# Mutating a minibinder against a Chloroflexota acyl-CoA thioesterase

The target was an acyl-CoA thioesterase from Chloroflexota.

Target sequence: METNFPFALDITVRFAETDQMGVVHHASYIVWFEAGRVAWMGAAGLPYAQISNAGYNFAVVDVQCRYRAAIRFGDPVQVITRLVSLRSRQVEFAYEVVNSETGLLCAAGSTSHICVDNSGAMTRIPEWVAEGLTGNVKREA

Starting binder sequence: GPDLVLEYIRIRPLDRADVPAIAEAAHDQINSTHIDLEPADAENGIYRGVFPVSVEDGGKTPRAEIELTFRRR

Structure prediction before any mutation:
Amino acid sequence: METNFPFALDITVRFAETDQMGVVHHASYIVWFEAGRVAWMGAAGLPYAQISNAGYNFAVVDVQCRYRAAIRFGDPVQVITRLVSLRSRQVEFAYEVVNSETGLLCAAGSTSHICVDNSGAMTRIPEWVAEGLTGNVKREA
Amino acid sequence: GPDLVLEYIRIRPLDRADVPAIAEAAHDQINSTHIDLEPADAENGIYRGVFPVSVEDGGKTPRAEIELTFRRR
């Protein structure tokens, strides 16, 4: 049974994200991961501004991306984001970058984050944030 | 080189680095310099490099360790 909520964000490939041959830079995918995560958080009712205003931030501690197929300027692209791990001080997201016309998986990856306070010290994820994160995950009765 | 395809990147940020900026700096380094690569599985054409990247940012220099894996076509 699926226990996480996927969120698909349409990406408009920008000219600046491509080389002279119109091929998307590998670094652009990492930017798209961030965009997908921001959109996922918004859909969860947890916009980052709300969390930041409460004195909490999520610092990235690991990023991984595996590249499978090139994307070119003009390709229709989606980044599909899922929460895959929630711990007391840490969350992990997974990403798939797909050509939304063909369904081709172009890249897959993950990010890991620690919760920090305004001083930068690691802290527990507040319950209201943890509840918002899991509220988009299908719950077993 | 022209016969190597980037297959995998891992970024381990230090000190709350700006990850998009680090990824762009890694891209620039890959394209502008020869990166020292070692065989990870030479029989299957797999090569790996690990290197530091930093970005000047208003008097702060965010840092990360970057791991790359390339496949020979």

All structures and binding effects were computed rather than measured, and may be mistaken.

1. Leu6→Pro + Tyr8→Asp + Ile9→Phe + Val19→Phe gave a large predicted decline in affinity from the starting design, which remained the baseline. In the binder's first strand, Asp8 lost the hydrogen bond and packing that tyrosine had made with target Gln64. Both phenylalanines gained contacts, including target Ile30, but these evidently did not compensate. Proline, which lacks a backbone NH, may also have suited the strand poorly.

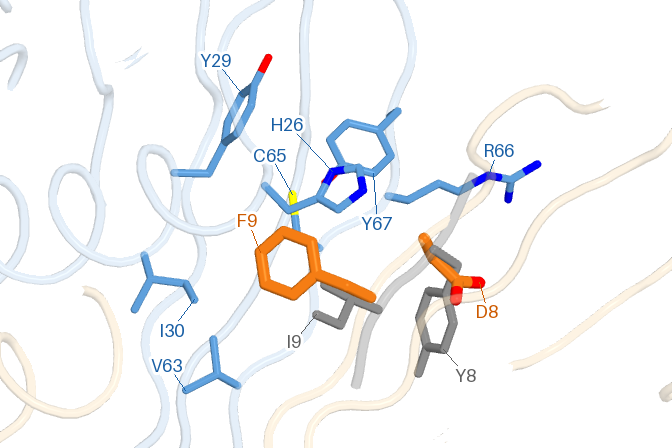
Ile9→Phe and Tyr8→Asp near target Ile30, Cys65, Arg66 and Tyr67, with old side chains gray, new ones orange and target residues blue. In every panel, a dashed line is a polar contact in that particular model; only those that persist from model to model count as bonds in the text.

2. With Glu7→Leu + Ile9→Leu + Arg12→Glu + Glu24→Arg swapped in, the binder ended up far weaker in the prediction. Leu9 kept the backbone hydrogen bond to target Cys65 but lost isoleucine's packing against Cys65 and Tyr67. Glu12 brought a negative charge close to target Asp62, a likely repulsion, and the binder shifted position.

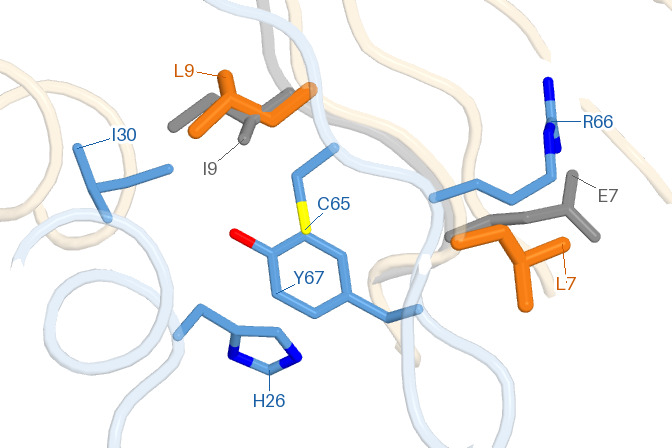
Ile9→Leu and Glu7→Leu beside target Cys65, Arg66 and Tyr67.

3. For the binder in complex with the target, Arg10→Phe + Ala23→Phe + His27→Thr was predicted to be strongly affinity-reducing. Uncharged Phe10 could not preserve arginine's salt bridge to target Asp62. The binder moved, and its helix lost the contacts of Ala23 with target Ala27 and Ile30 and of His27 with target His25.

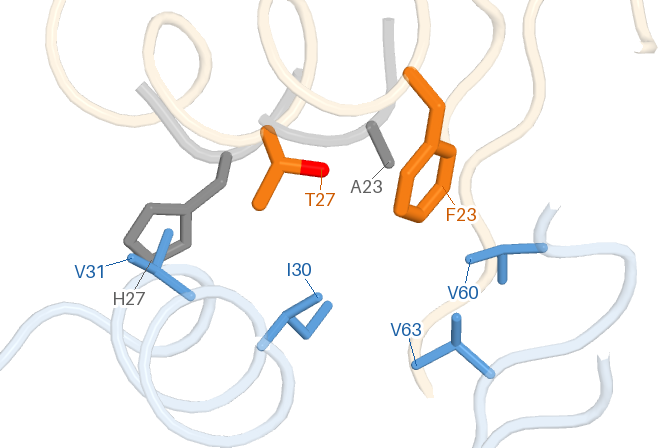
His27→Thr and Ala23→Phe near target Ile30 and Val31, with the old binder superimposed on the new pose.

4. Following Ile9→Met + His27→Arg + Asn31→Asp, predicted binding was enhanced, and this variant became the baseline. Flexible, nonpolar Met9 traded packing against target Cys65 for target Ile30, while keeping its Tyr67 contact and backbone hydrogen bond. In the helix, Arg27 still lay against target His25, and Asp31 added a hydrogen bond to that histidine where asparagine had made no stable contact. Any of the three mutations could have contributed.

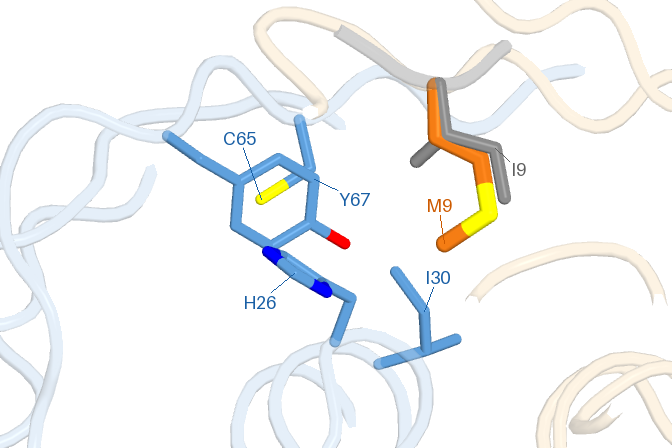
Ile9→Met among target His26, Ile30, Cys65 and Tyr67.

5. Leu6→Ile + Met9→Lys + Ile30→Val brought a steep decline in predicted affinity. The complex could not be modelled reliably, so the new contacts were unknown. Lysine would have put a charge where methionine had touched target Ile30 and Tyr67, plausibly a costly change in nonpolar surroundings.

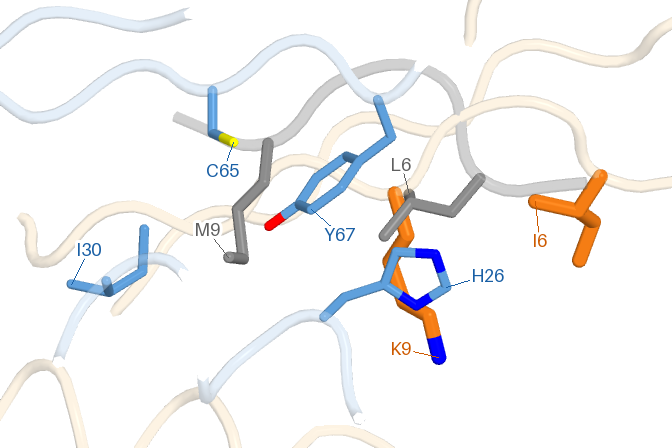
Met9→Lys and Leu6→Ile near target His26, Ile30 and Tyr67, with the variant superimposed on the baseline pose.

6. Swapping in Met9→Ile + Pro13→Gly + Glu24→Arg + Arg27→His left predicted binding about equal to the baseline, which was retained. Ile9 recovered its packing against target Cys65, His27 still met target His25, and Gly13 only grazed target Val61. Undoing two of the baseline's three mutations at no net cost hinted that Asp31 mattered, although the accompanying changes clouded that inference.

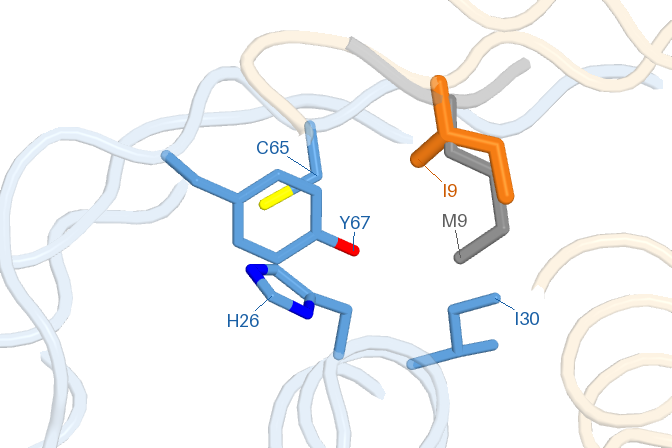
Met9→Ile among target His26, Ile30, Cys65 and Tyr67.

7. In the modelled complex, Pro13→Ile + Arg16→Pro + Ala23→Tyr + Glu24→Arg was strongly affinity-reducing. Yet Ile13 gained a backbone hydrogen bond to target Val61 and packing against Val60 and Asp62, while Tyr23 reached target His26. Elsewhere, binder Ile11 lost target Ile30 and binder Pro20 lost target Glu34. The contacts did not explain so large a decline.

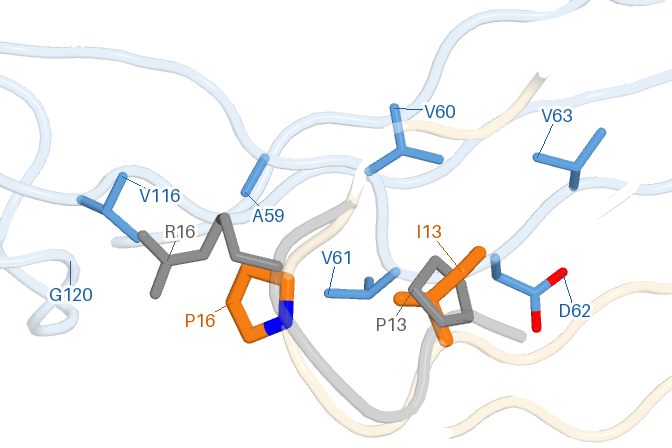
Pro13→Ile and Arg16→Pro near target Ala59, Val60, Val61 and Asp62.

8. Following Tyr8→Phe + Arg10→Trp + Glu24→Gln, predicted binding was greatly reduced. Phe8 and Trp10 lacked the groups that had formed the hydrogen bond to target Gln64 and the salt bridge to target Asp62. Both settled on a different surface, around target Pro6, Ala8 and Asp10, suggesting that the polar contacts had helped position the strand.

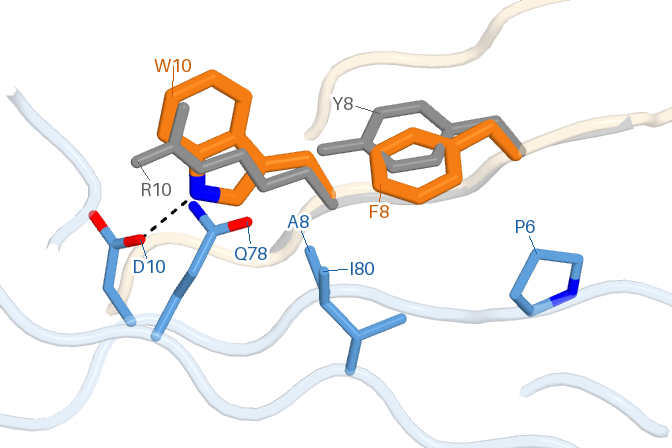
Tyr8→Phe and Arg10→Trp near target Pro6, Ala8 and Asp10, with the old binder superimposed on the new pose.

9. Leu6→Phe + Ile11→Tyr + Ala23→Gln put predicted affinity far below the baseline, and no trustworthy placement emerged. All three mutations enlarged side chains that had fitted against the target: Leu6 at target His26 and Tyr67, Ile11 at target Ile30, and Ala23 at target Ala27 and Ile30. Crowding was a possible cause.

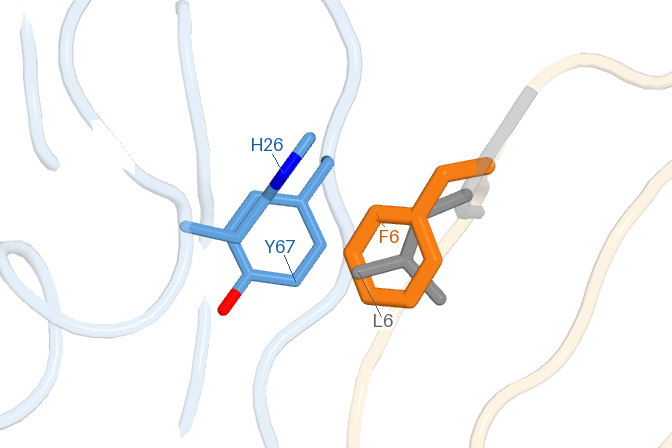
Leu6→Phe beside target His26 and Tyr67, with the variant superimposed on the baseline pose.

10. With Pro13→Leu + Arg16→Leu + Asp18→Ser + Ala64→Leu swapped in, the binder ended up stronger in the prediction and became the new baseline. Unlike proline, Leu13 had a backbone NH to offer; it hydrogen-bonded to target Val61 and extended its packing to Val60. In the following loop, Leu16 rested on target Ala59, and Ser18 removed a negative charge near target Glu34. Leu64 made no lasting target contact, while binder Glu7 gained a salt bridge to target Arg66. No mutation could be credited alone, especially as Ile13 had made the same backbone bond in variant 7.

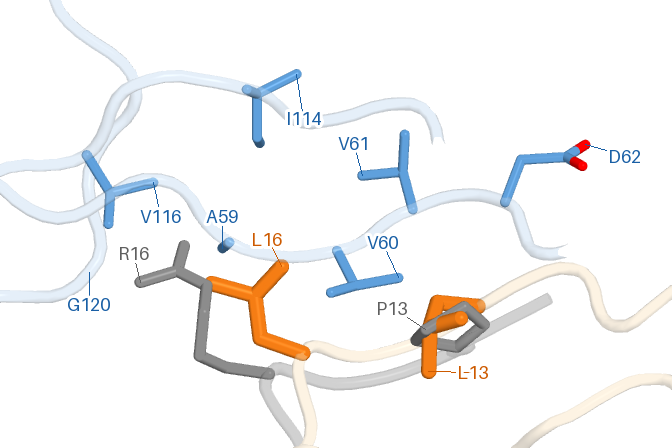
Arg16→Leu and Pro13→Leu near target Ala59, Val60 and Val61.

11. For the bound complex, Leu6→Met + Arg10→Tyr + Ile30→Val + Asp31→Thr was computed to be strongly affinity-reducing. Met6 kept leucine's partners, but Tyr10 lay against target Asp62 and Gln64 without a salt bridge. In the helix, Val30 and Thr31 gave up packing against target His25, and the hydrogen bond to it disappeared. Two polar anchors were thus lost together.

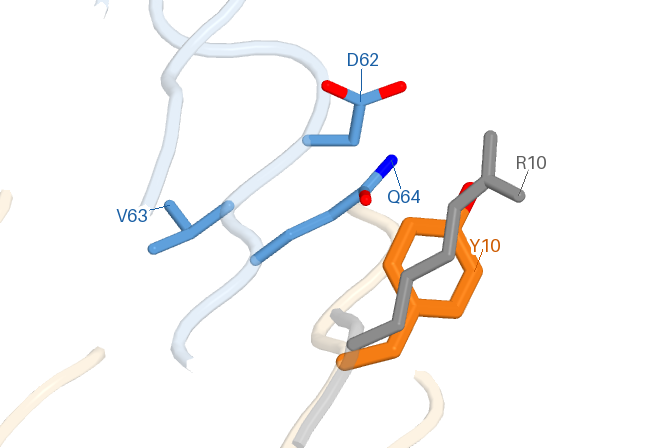
Arg10→Tyr beside target Asp62, Val63 and Gln64.

12. Following Leu13→Tyr + Val19→Gly + Arg27→Met, predicted binding was reduced. Tyr13 kept its backbone bond and added target Val63 to its contacts. However, Gly19 had no side chain to rest on target Glu34, and Met27 met target Ala27 instead of His25. Binder Leu16 and Ile22 also lost their packing, which may have outweighed new contacts from binder Pro20.

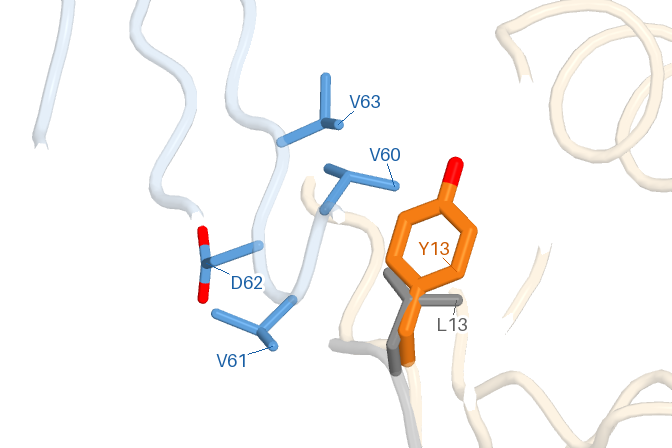
Leu13→Tyr along target Val60, Val61, Asp62 and Val63.

13. Ile11→Asp + Ala26→Glu + Arg27→Pro produced a large decline in predicted affinity, with no dependable model of the complex. Asp11 put a charge at the strand position paired with target Val63, and Glu26 put another where alanine had brushed target Ala27 and Ile30. Pro27 may also have distorted the binder's helix.

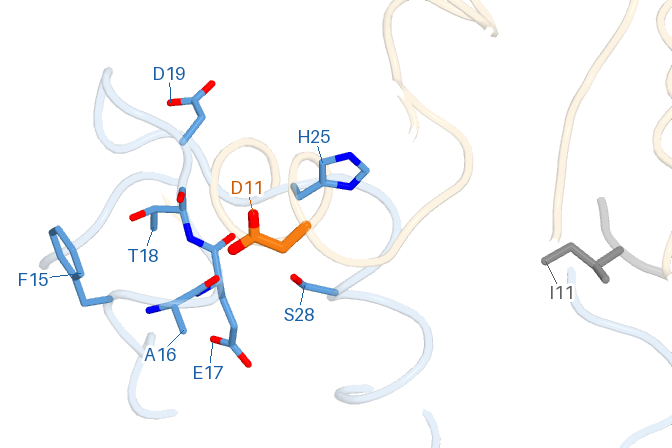
Ile11→Asp with target Phe15, Glu17, Asp19 and His25, the variant superimposed on the baseline pose.

14. Swapping in Met9→Lys + Ile11→Tyr + Arg12→Asn + Ala23→Phe yielded a far weaker predicted binder whose position was uncertain. Lys9 and Tyr11 had each appeared in an earlier variant with the same fate. Charge near target Ile30 and Tyr67, or bulk near target Val63, may have disrupted strand pairing, but neither was tested alone.

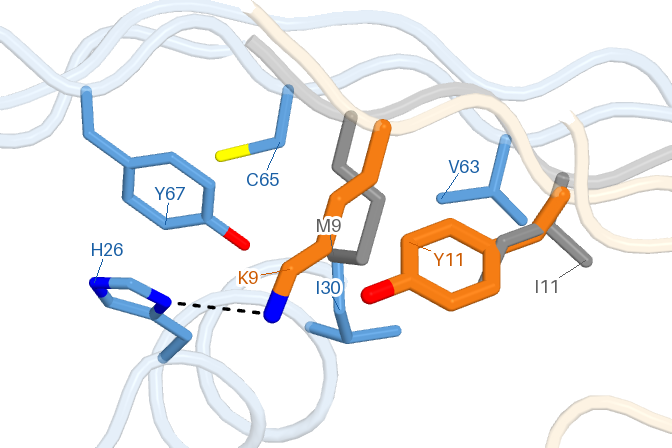
Met9→Lys and Ile11→Tyr near target Ile30, Val63, Cys65 and Tyr67.

15. In complex with the target, the Leu6→Val + Glu7→Asp + Ile11→Gly + Ile22→Met variant was predicted to bind much more weakly. The shorter Asp7 lost the salt bridge to target Arg66, and Met22 kept target Ile30 but lost Val60. Asp7 and Gly11 preserved their backbone bonds to target Tyr67 and Val63, so strand pairing alone appeared insufficient. Glycine may also have loosened the strand.

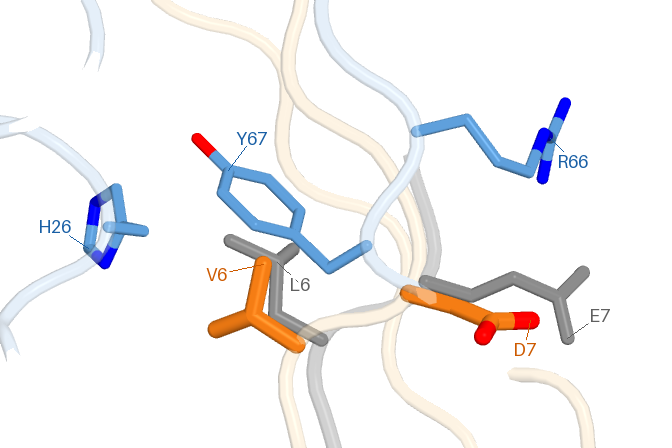
Glu7→Asp and Leu6→Val beside target His26, Arg66 and Tyr67.

16. Following Met9→Thr + Ile11→Gln + Ala26→Val, predicted binding was sharply reduced, and the binder could not be placed with confidence. The strand positions paired with target Cys65 and Val63 had both become polar, probably a poor match for the hydrophobic surface there. Val26 also added bulk near target Ala27 and Ile30.

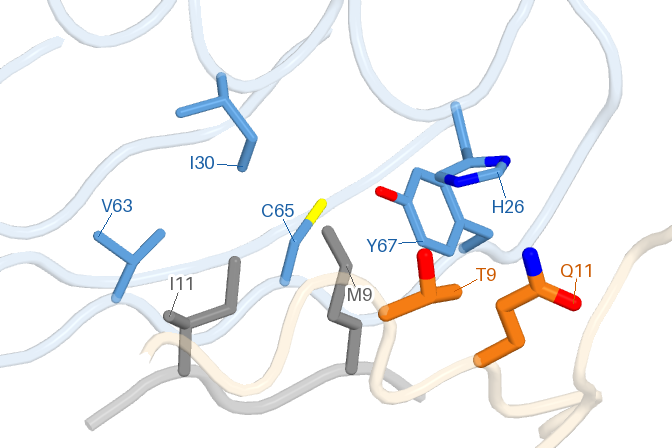
Met9→Thr and Ile11→Gln near target Ile30, Val63, Cys65 and Tyr67.

17. Ile11→Arg + Leu13→Asn + Arg27→Asn + Ile30→Val led to a large predicted decline from the baseline, again without a reliable structure. Arg11 and Asn13 replaced hydrocarbon side chains along target Val60, Val61 and Val63, where burying polar groups would likely be costly. The two helix mutations shortened residues that had leaned on target His25.

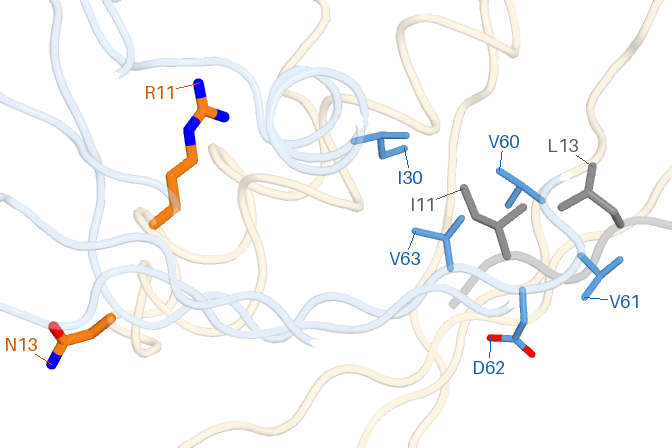
Leu13→Asn and Ile11→Arg near target Val60, Val61 and Val63, with the variant superimposed on the baseline pose.

18. With Leu6→Val + Leu13→Val + Leu16→Arg + Ala26→Asp swapped in, the binder ended up much weaker in the prediction. Val6 and Arg16 kept their predecessors' partners, but the smaller Val13 lost target Val60. Asp26 gained a hydrogen bond to target His26, while binder Asp31 lost its bond to target His25 and binder Ile30 its packing there. The new charge may have displaced that end of the helix.

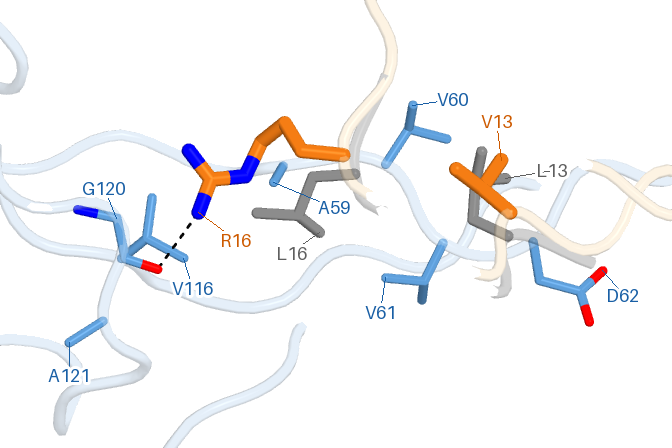
Leu16→Arg and Leu13→Val near target Ala59, Val60 and Val61.

The best design overall was variant 10, which carried Ile9→Met + Pro13→Leu + Arg16→Leu + Asp18→Ser + His27→Arg + Asn31→Asp + Ala64→Leu. Its interface was modelled with confidence, and it was predicted to bind better than the starting design.

Final binder sequence: GPDLVLEYMRIRLLDLASVPAIAEAARDQIDSTHIDLEPADAENGIYRGVFPVSVEDGGKTPRLEIELTFRRR

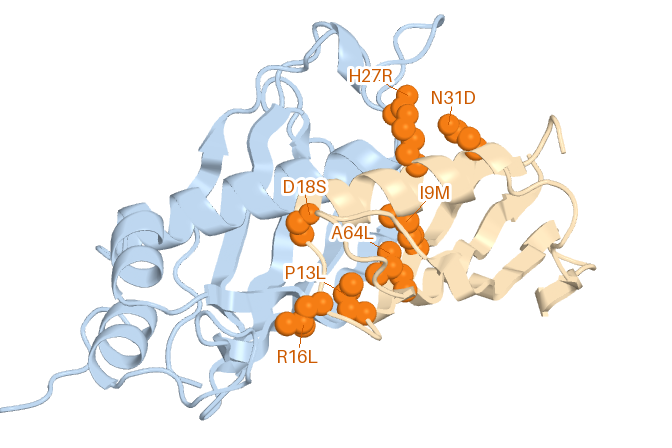
The whole final complex, with the target pale blue, the binder pale orange and side chains that differ from the start as orange spheres.

The predictions favored a binder strand whose residues 7, 9, 11 and 13 paired through the backbone with target Tyr67, Cys65, Val63 and Val61. Its nonpolar positions suited Leu6 against target His26 and Tyr67, methionine or isoleucine at 9, Ile11, and Leu13 against target Val60 and Val61. Its polar positions suited Glu7, Tyr8 and Arg10, matched to target Arg66, Gln64 and Asp62. Beyond the strand, the favored design set Leu16 on target Ala59, neutral Ser18 and Val19 near target Glu34, and Ile22 on target Ile30 and Val60. Binder Arg27, Ile30 and Asp31 gathered around target His25.

Because mutations always came in groups, the warnings rested on recurring patterns. The predictions disfavored polar or charged side chains at binder position 9, any tested replacement of Leu6 or Ile11, aromatic residues in place of Arg10, and larger side chains at Ala23 or Ala26. Extra contacts were generally not favored when they came with the loss of the polar links to target His25, Asp62, Gln64 or Arg66.